# An antibody Fv against a fungal NAD(P)-binding protein

A tyrosine on a β-strand, with isoleucine and leucine side chains nearby, was the landmark of this site. The target was an NAD(P)-binding protein from Agaricomycetes, possibly just one domain of it, and the binder was an antibody Fv. Nothing here was measured: every structure and binding outcome is a computed prediction.

Target sequence: MASPNLAIPSLFNVKGKIVLVTGGSSGIGKMIAGGFAQNGAKVYIASRKESQLKEAVAELSKDATGSVHYIVANVGVSTFL

Starting Fv: VH: QVQLVQSGAEVKKPGSSVKVSCKASGGTFDLNVFSWVRQAPGQGLEWMGWILSVFSITNYAQKFQGRVIITADESSNTAYMELNSLKSEDTAVYYCAKAMTDPETGSINGYNLALEIWGQGTMVTVSS VL: DIVLTQTPLSLPVSLGDQASISCRSSQSVVDDDGNTSLHWYLQKPGQSPKLLIYKVSNRLSGVPDRFSGSGSGTDFTLKISRVEAEDLGVYFCSQGDYNHPITFGAGTKLELK

The two are predicted to dock like this:
């Protein structure tokens, strides 16, 4: 009985991809942003609170093989997409 | 220090199009918001639109909607503004300008699109 | 669009005078977090505009402390405590965030009497 390989590196290659994570300064969004950044993605996180974004970028960048950046905005507004 | 260098002056006939380039140099930025602002002779400043270059997200002034196309080439850190169906009242100096970024992170605050760095301007003359 | 009304449109001064320029917005330029997207530019003759003050009162690096910005809600003021020759030109207030078209006031020409 063999389990399928469902690891992120075997399913998705995000190296060099540009990823926007709304609400990525805390909680589940921050974990997702971290995962993409540790796998070589250029990650942008967005929320209203610049101080929270700065802290999250600093923390997530420690282990990133990609990069982490932020945009201060109200992510419930349709102006980004 | 970032500098914005624009393409040279142009003389155009009514009904034609113009495409002005704006190259950012002298720094490394992953995120740029470029605005285009024009100034007719002896007149004030008129915002035309901006682009968030990394995502190619644009916002145009209603006056120019349908006539202006703003694009960016992230690999060359160059923004472009194309204005179509030129009229004599489009005679102006066209500026590109880069929104303020955080000096430590290079990131953008969408609530502060103050135009920190300006290009030298490009004179576009539309005459018969 | 948010309309910015500057007064006066022309401001004749003598060197050393204090100068005061008003900018009034047609609606609030304050975001939900209390940040105000109101900025001031100077355009000297034959030059590109230059940012002086961002978010009401923050001087850009290299701007002399004789420049000060103030205001809240819809009423904003730029003051120059002692006008110098290099301060002459046209001053524009501006507002802009990602949700609104960027707009400029019509300008205030600071010129010698």
């Amino acid at each position: 009985m063999a389990s399928p390989n469902l690891a992120i590196p075997s399913l998705f290659n995000v190296k060099g991809k540009i990823v926007l994570v709304t609400g990525g300064s805390s909680g589940i969004g921050k974990m997702i942003a971290g995962g993409f950044a540790q796998n070589g993605a250029k990650v942008y996180i967005a929320s209203r609170k610049e101080s929270q974004l700065k802290e999250a970028v600093a923390e997530l960048s420690k282990d990133a093989t990609g990069s982490v950046h932020y945009i201060v905005a109200n992510v419930g507004v349709s102006t980004f997409l | 220090q970032v500098q914005l260098v624009q393409s040279g002056a142009e003389v155009k006939k009514p009904g034609s199009s113009v495409k002005v380039s704006c190259k950012a140099s002298g720094g490394t930025f992953d995120l740029n918001v470029f605005s285009w602002v024009r100034q007719a002779p002896g007149q004030g400043l008129e915002w035309m639109g901006w682009i968030l270059s990394v995502f190619s997200i644009t916002n145009y002034a209603q006056k120019f909607q349908g006539r202006v196309i703003i694009t960016a080439d992230e690999s060359s850190n160059t923004a472009y503004m194309e204005l179509n169906s030129l009229k004599s009242e489009d005679t102006a100096v066209y500026y590109c300008a880069k929104a303020m970024t955080d000096p430590e992170t290079g990131s953008i605050n969408g609530y502060n699109l103050a135009l920190e760095i300006w290009g030298q301007g490009t004179m576009v003359t539309v005459s018969s | 669009d948010i309309v910015l009304t500057q007064t006066p449109l022309s401001l004749p001064v003598s060197l050393g005078d204090q100068a005061s320029i008003s900018c009034r917005s047609s609606q609030s330029v304050v975001d939900d977090d209390g940040n105000t997207s109101l900025h001031w530019y100077l355009q000297k003759p034959g030059q590109s505009p230059k940012l002086l003050i961002y978010k009401v009162s923050n001087r850009l690096s290299g701007v002399p402390d004789r420049f000060s910005g103030s205001g809240s809600g819809t009423d904003f003021t730029l003051k120059i405590s002692r006008v110098e020759a290099e301060d002459l030109g046209v001053y524009f207030c501006s507002q802009g965030d990602y949700n609104h078209p960027i707009t400029f006031g019509a300008g205030t020409k600071l010129e010698l009497k």

Numbering runs sequentially along each chain, without an antibody scheme. Binder residues are marked heavy-chain or light-chain; unmarked residues belong to the target.

In the starting model, heavy-chain CDR-H1 and CDR-H2 lay against strand residues around the tyrosine, Y44. CDR-H3 ran along Y70 to N74, and light-chain CDR-L1 faced the R48 and K49 loop. Each trial made replacements in the template, the best design up to that point.

## Trial 1

The replacements were heavy-chain G110->L with light-chain D33->E and N99->S. The glycine had a backbone hydrogen bond with V72, the aspartate formed salt bridges with R48 and K49, and the asparagine grazed V77 and T79.

On a first pass, the set was predicted to help binding greatly, and it became the template. Heavy-chain L110 kept the backbone bond and added contact with I71 and F80. Light-chain E33 traded the salt bridges for a hydrogen bond to the E50 backbone, while light-chain D32 paired with R48 and light-chain S99 stayed clear. Filling the space beside I71 plausibly helped, though no replacement was tested alone.

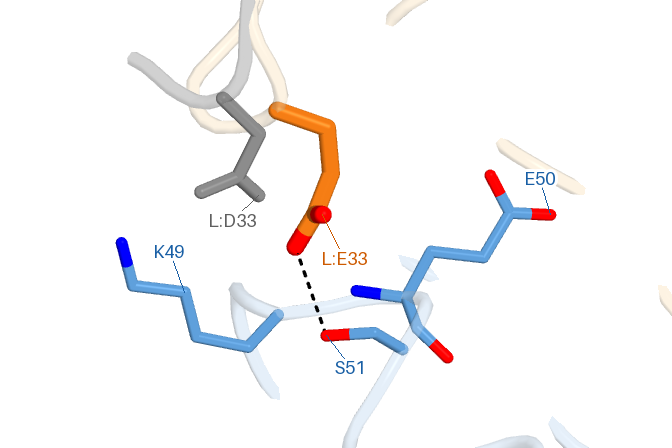
Light-chain D33->E near K49, E50 and S51, with the old binder overlaid on the new pose (old side chain gray, new orange, target blue). Throughout, dashed lines are the polar contacts of just the one model drawn; the text goes by what most predictions agree on, which may be fewer bonds.

## Trial 2

Heavy-chain F55->Y and S107->V were combined with light-chain Y98->W. The phenylalanine lay against I18, L20 and Y44, and the serine hydrogen-bonded to the Y70 backbone. The light-chain tyrosine touched A73 and F80 and bonded to the N74 backbone.

The variant's affinity was estimated to be far lower than the template's. No reliable pose emerged, so the cause stayed uncertain. A hydroxyl may have suited the greasy patch poorly, and valine could not supply serine's side-chain hydrogen bond.

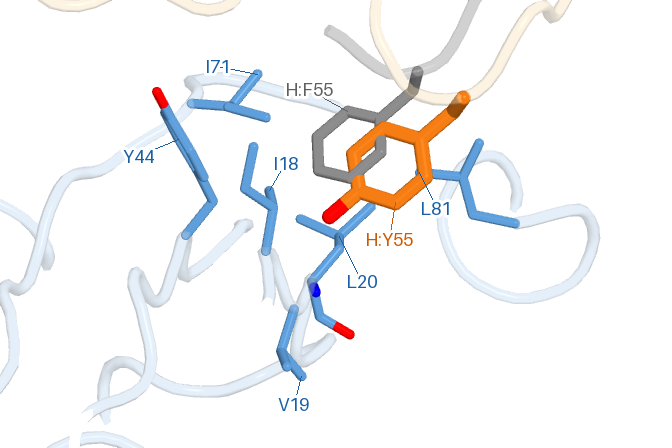
Heavy-chain F55->Y with I18, V19, L20, Y44, I71 and L81.

## Trial 3

Both replacements fell in CDR-H2: heavy-chain L52->I and T58->V. The leucine only brushed I71, and the threonine had no lasting hold on the target.

Introducing the pair raised the predicted affinity, and both were carried forward. Neither new side chain engaged the target. Elsewhere, heavy-chain Y111 gained contact with N74, and heavy-chain D30 lost a salt bridge to K42. The contacts did not explain the gain; an effect on loop shape was one possibility.

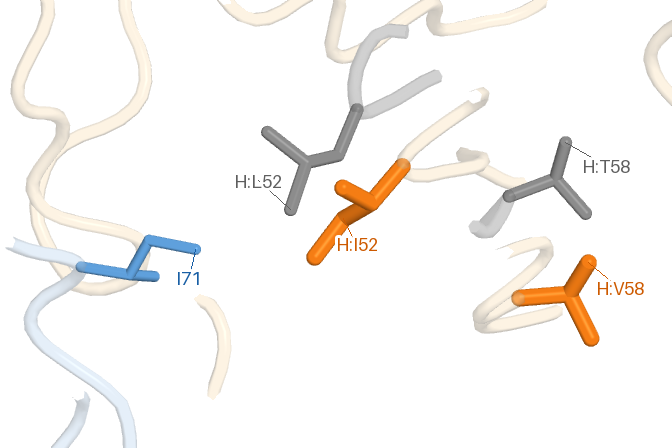
Heavy-chain L52->I and T58->V with I71.

## Trial 4

Heavy-chain L110->F and Y111->H altered neighbours in CDR-H3. The leucine rested on I71 and shared a backbone bond with V72. The tyrosine covered V72, A73 and N74, hydrogen-bonding to the N74 backbone.

Built from the template, this variant was predicted to be much the weaker binder. The phenylalanine kept the leucine's contacts and added A73, but the histidine touched only V72. Light-chain Y98 also lost its hold on A73 and N74. Loosening of that target loop was the likeliest cause.

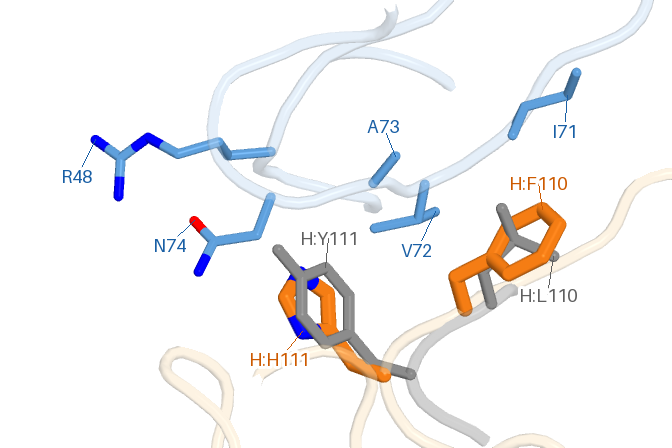
Heavy-chain L110->F and Y111->H with R48 and I71 to N74.

## Trial 5

Heavy-chain T101->I, in CDR-H3, was paired with light-chain V29->L, in CDR-L1. Neither original residue touched the target consistently.

Relative to the template, the variant was predicted to bind better, and it became the new template. Both new residues stayed off the target, yet heavy-chain D30 settled against I18 and K42 and regained its salt bridge. The benefit was presumably indirect, through how the loops sat.

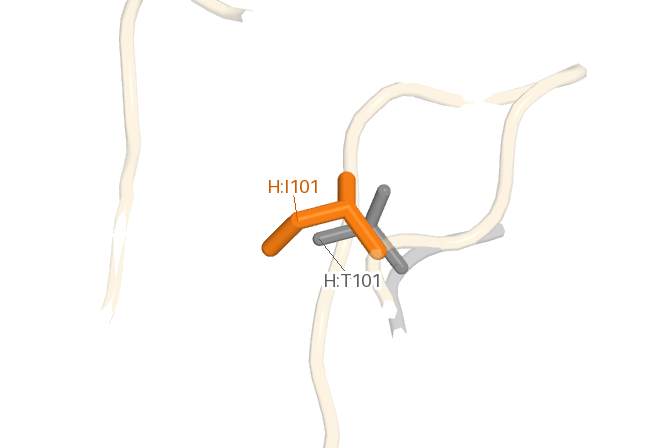
Heavy-chain T101->I, with no target residue near enough to draw.

## Trial 6

Heavy-chain S56->G came with light-chain D97->S and Y98->D. Of the old residues, only the tyrosine engaged the target, touching A73 and bonding to the N74 backbone.

Against the template, predicted binding was about a tie, so the template stayed. None of the new residues held the target, although heavy-chain L110 picked up A73. The light-chain tyrosine therefore looked dispensable despite its contacts.

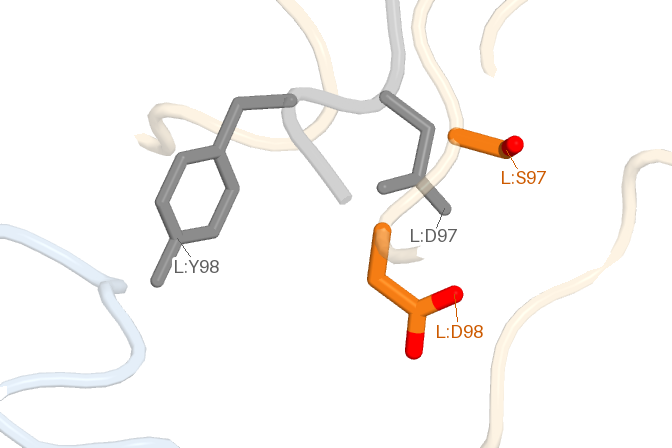
Light-chain Y98->D and D97->S, with the old binder overlaid on the new pose and no target residue within drawing range.

## Trial 7

Light-chain Y98->D returned alongside heavy-chain F29->S. The tyrosine held A73 and N74 as before, and the phenylalanine lay off the interface.

This pair appeared roughly neutral for predicted binding and was not adopted. Light-chain D98 now formed a salt bridge with R48, and light-chain D32 with K49, while light-chain E33 lost contact with K49. Such exposed charge pairs may only have offset what was lost, since water competes for them.

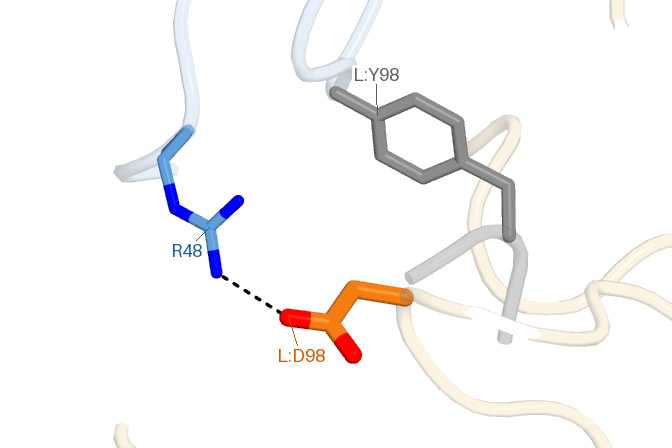
Light-chain Y98->D near R48, with the old binder overlaid on the new pose.

## Trial 8

Heavy-chain T105->S and I108->L each removed a β-branched side chain from CDR-H3. The threonine's backbone bonded to H69. The isoleucine leaned on I71 and paired its backbone with Y70 and V72.

Affinity was estimated to fall below the template's. Both positions kept their contacts, and only the touch of light-chain E33 on K49 vanished, which explained little. β-branched residues favor extended backbones, so their removal may have made strand pairing costlier.

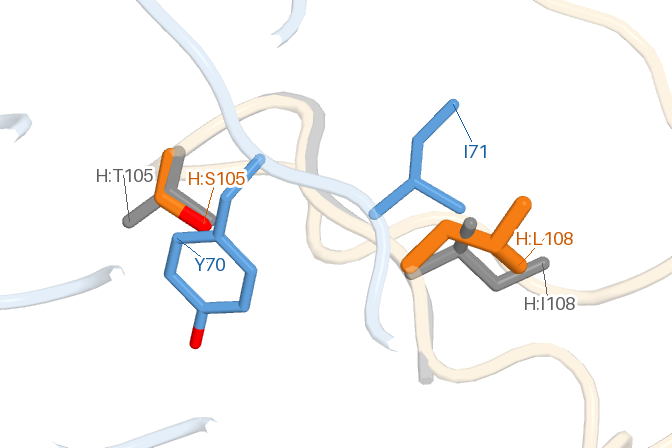
Heavy-chain I108->L and T105->S with Y70 and I71.

## Trial 9

Heavy-chain F55->M and Y111->Q replaced aromatic rings with flexible chains. The phenylalanine covered I18, V19 and L20; the tyrosine lay on V72 and A73 and bonded to the N74 backbone.

Introducing them sharply lowered the predicted affinity. Methionine kept L20 and reached F80 but left I18 and V19, while glutamine merely skimmed R48 and V72 to N74. Both positions lost close packing, and either could have driven the drop.

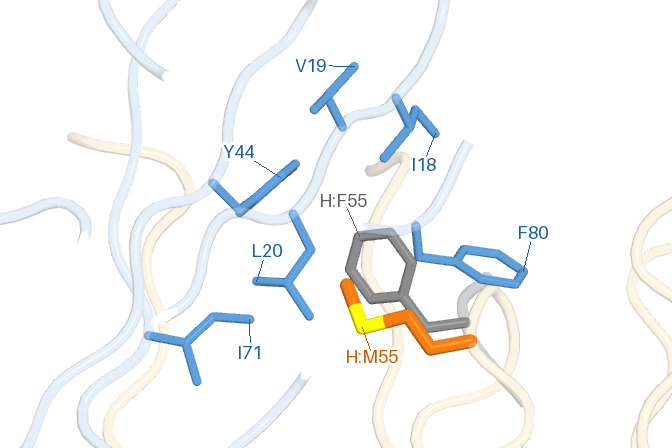
Heavy-chain F55->M with I18, V19, L20, Y44, I71 and F80.

## Trial 10

The replacements were heavy-chain L31->K and F55->T. The leucine sat against Y44 and I71, and the phenylalanine against I18 to L20.

The resulting variant was predicted to be a far weaker binder than the template. The pose shifted, with lysine touching H69 and threonine hardly reaching L20 and I71. Heavy-chain D102 also came near the like-charged E50. A charged residue and a small polar one probably made poor cover for this hydrophobic face.

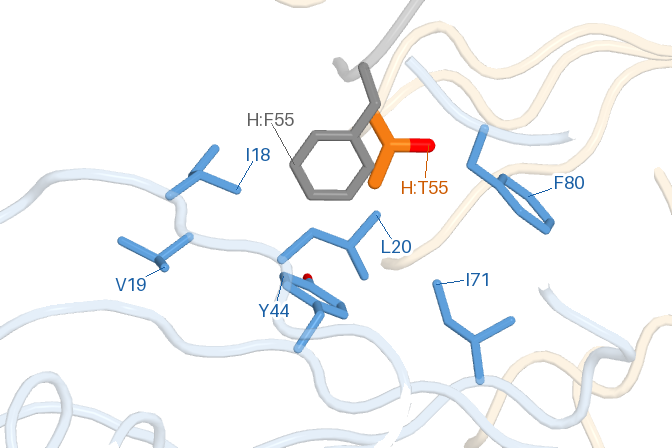
Heavy-chain F55->T with I18, V19, L20, Y44, I71 and F80.

## Trial 11

This trial combined heavy-chain L31->S, I108->D and Y111->M. The leucine and isoleucine both contacted I71, the former also touching Y44 and the latter pairing with the Y70 and V72 backbone. The tyrosine spanned V72 to N74.

Relative to the template, predicted binding was much worse. In a shifted pose, serine lost the target and aspartate kept only the V72 backbone bond. Methionine covered V72 to N74 without the hydrogen bond. Stripping nonpolar contact from I71 likely contributed.

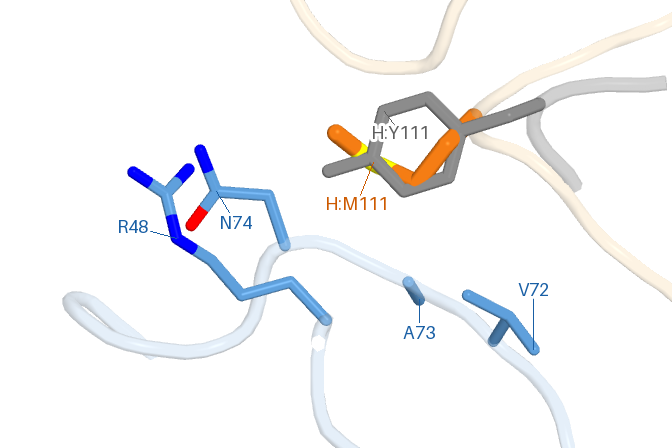
Heavy-chain Y111->M with R48, V72, A73 and N74.

## Trial 12

Heavy-chain I101->T and light-chain E33->D restored starting residues. The isoleucine lay off the target. The glutamate touched K49 and E50 and hydrogen-bonded to S51 and to the backbone of E50 and S51.

In predicted binding, the advantage went to the template. The shorter aspartate lost those hydrogen bonds and sat beside the negative E50, suggesting that reach mattered here. Heavy-chain D30 also lost I18 and K42, contacts that had appeared in trial 5, so either reversal could have counted.

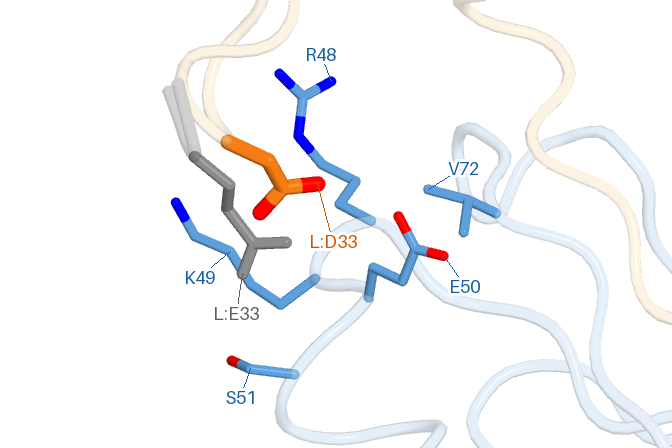
Light-chain E33->D with R48 to S51 and V72.

## Trial 13

Heavy-chain I108->F and N109->I changed the middle of the paired stretch. The isoleucine touched I71 and bonded to the Y70 and V72 backbone; the asparagine touched V72 and hydrogen-bonded to E50.

The pair appeared to hurt predicted binding badly. Backbone pairing survived, but the E50 bond was gone. Heavy-chain L31 also left I71, and heavy-chain Y111 lost its N74 bond. The added bulk may have displaced these neighbours, outweighing new contacts by heavy-chain L110 and light-chain Y98.

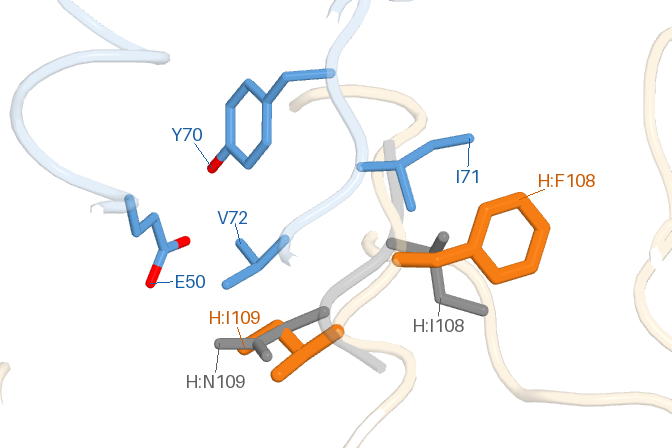
Heavy-chain I108->F and N109->I with E50, Y70, I71 and V72.

## Trial 14

Heavy-chain F55->W enlarged the ring lying on I18 to L20. Heavy-chain L110->S shrank the residue that touched I71 and paired with V72.

Estimated affinity was far below the template's, and the complex could not be placed with confidence. Tryptophan may have been too large for the patch, or serine too small and polar for I71; the trial could not separate these.

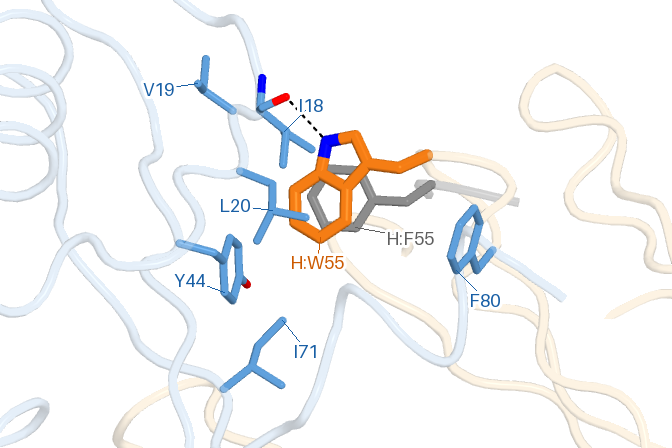
Heavy-chain F55->W with I18, V19, L20, Y44, I71 and F80.

## Trial 15

CDR-H3 received heavy-chain S107->A, L110->F and Y111->W. The serine bonded to the Y70 backbone, the leucine met I71, and the tyrosine lay on V72 and A73 while bonding to the N74 backbone.

Introducing these cut the predicted affinity steeply. Alanine and tryptophan still touched the target but made neither hydrogen bond, and phenylalanine again added A73. Heavy-chain T105 lost its bond to H69, and heavy-chain I108 lost Y70 and I71, suggesting that the loop had partly peeled away.

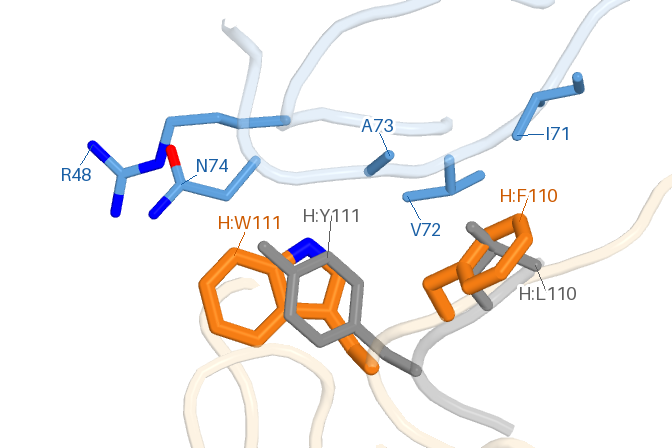
Heavy-chain Y111->W and L110->F with R48 and I71 to N74.

## Trial 16

Heavy-chain D30->N and L31->M were joined by light-chain D32->V. The heavy-chain aspartate touched I18 and formed a salt bridge with K42, and the leucine contacted Y44 and I71. The light-chain aspartate had no persistent contact.

This variant was predicted to be neither clearly stronger nor weaker, and the template was kept. Asparagine hydrogen-bonded to K42 and, through its backbone, to Y44. Methionine preserved the leucine's contacts, and valine grazed R48. Unlike lysine or serine, methionine offered a sizeable nonpolar side chain, which probably explained its acceptance.

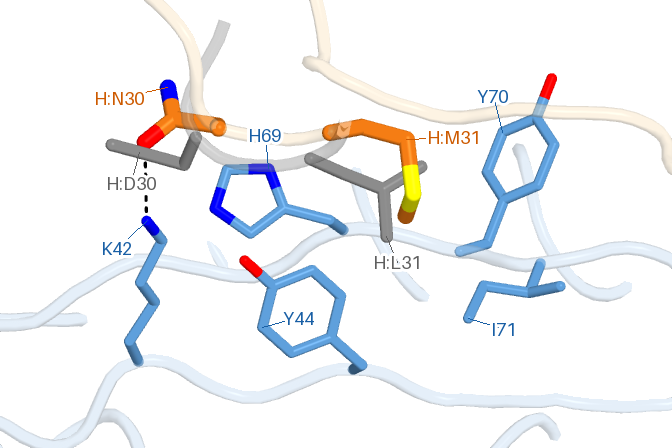
Heavy-chain D30->N and L31->M with K42, Y44 and H69 to I71, with the old binder overlaid on the new pose.

## Trial 17

The replacements were heavy-chain L31->H, I108->V and Y111->D. The leucine touched Y44 and I71, the isoleucine lay along Y70 to V72, and the tyrosine along V72 to N74.

Relative to the template, the variant was expected to bind far worse. It gave no trustworthy pose to inspect. Polar residues in place of the leucine and tyrosine may have removed too much packing, leaving valine's own effect unknown.

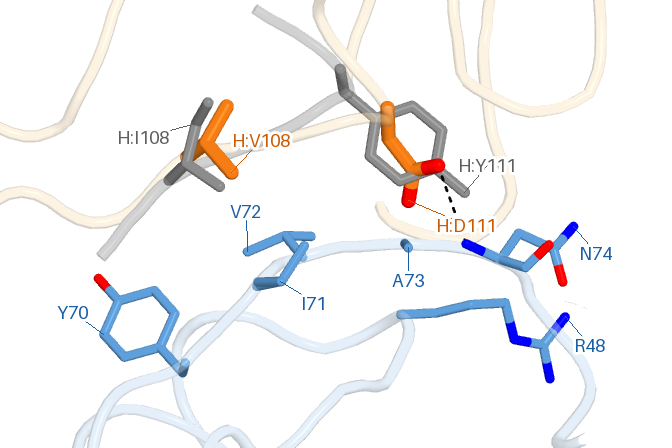
Heavy-chain Y111->D and I108->V with R48 and Y70 to N74.

## What the target wants

The best design overall came from trial 5. It carried heavy-chain L52->I, T58->V, T101->I and G110->L, plus light-chain V29->L, D33->E and N99->S. It was predicted to bind far better than the start, with moderate confidence in the modelled interface.

Final Fv: VH: QVQLVQSGAEVKKPGSSVKVSCKASGGTFDLNVFSWVRQAPGQGLEWMGWIISVFSIVNYAQKFQGRVIITADESSNTAYMELNSLKSEDTAVYYCAKAMIDPETGSINLYNLALEIWGQGTMVTVSS VL: DIVLTQTPLSLPVSLGDQASISCRSSQSLVDDEGNTSLHWYLQKPGQSPKLLIYKVSNRLSGVPDRFSGSGSGTDFTLKISRVEAEDLGVYFCSQGDYSHPITFGAGTKLELK

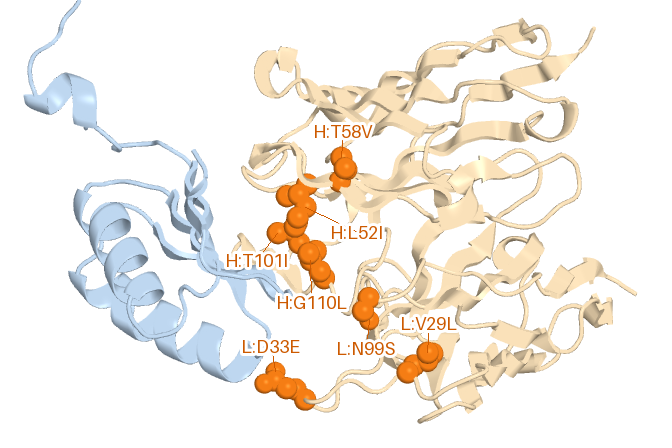
The final complex, with the target pale blue, the binder pale orange and side chains changed from the start as orange spheres.

Because replacements always came in groups, preferences at single positions remain inferences. The predictions favored a CDR-H3 paired with the target's Y70 to V72 strand, with heavy-chain I108 and L110 providing aliphatic cover for I71. Around them, they favored side chains that hydrogen-bond: heavy-chain S107 to Y70, heavy-chain N109 to E50 and heavy-chain Y111 to N74.

On the hydrophobic face, they favored phenylalanine at heavy-chain 55 over I18 to L20, and leucine or methionine at heavy-chain 31 against Y44 and I71. At the edges, glutamate at light-chain 33 reached the backbone of E50 and S51, while aspartate or asparagine at heavy-chain 30 suited K42. Light-chain 98 tolerated losing its ring.

The predictions argued against polar side chains over I71, extra bulk in the paired stretch of CDR-H3, and relying on added salt bridges at R48 and K49. Above all, they favored keeping heavy-chain F55 and Y111, since every variant that replaced either was predicted to bind far worse.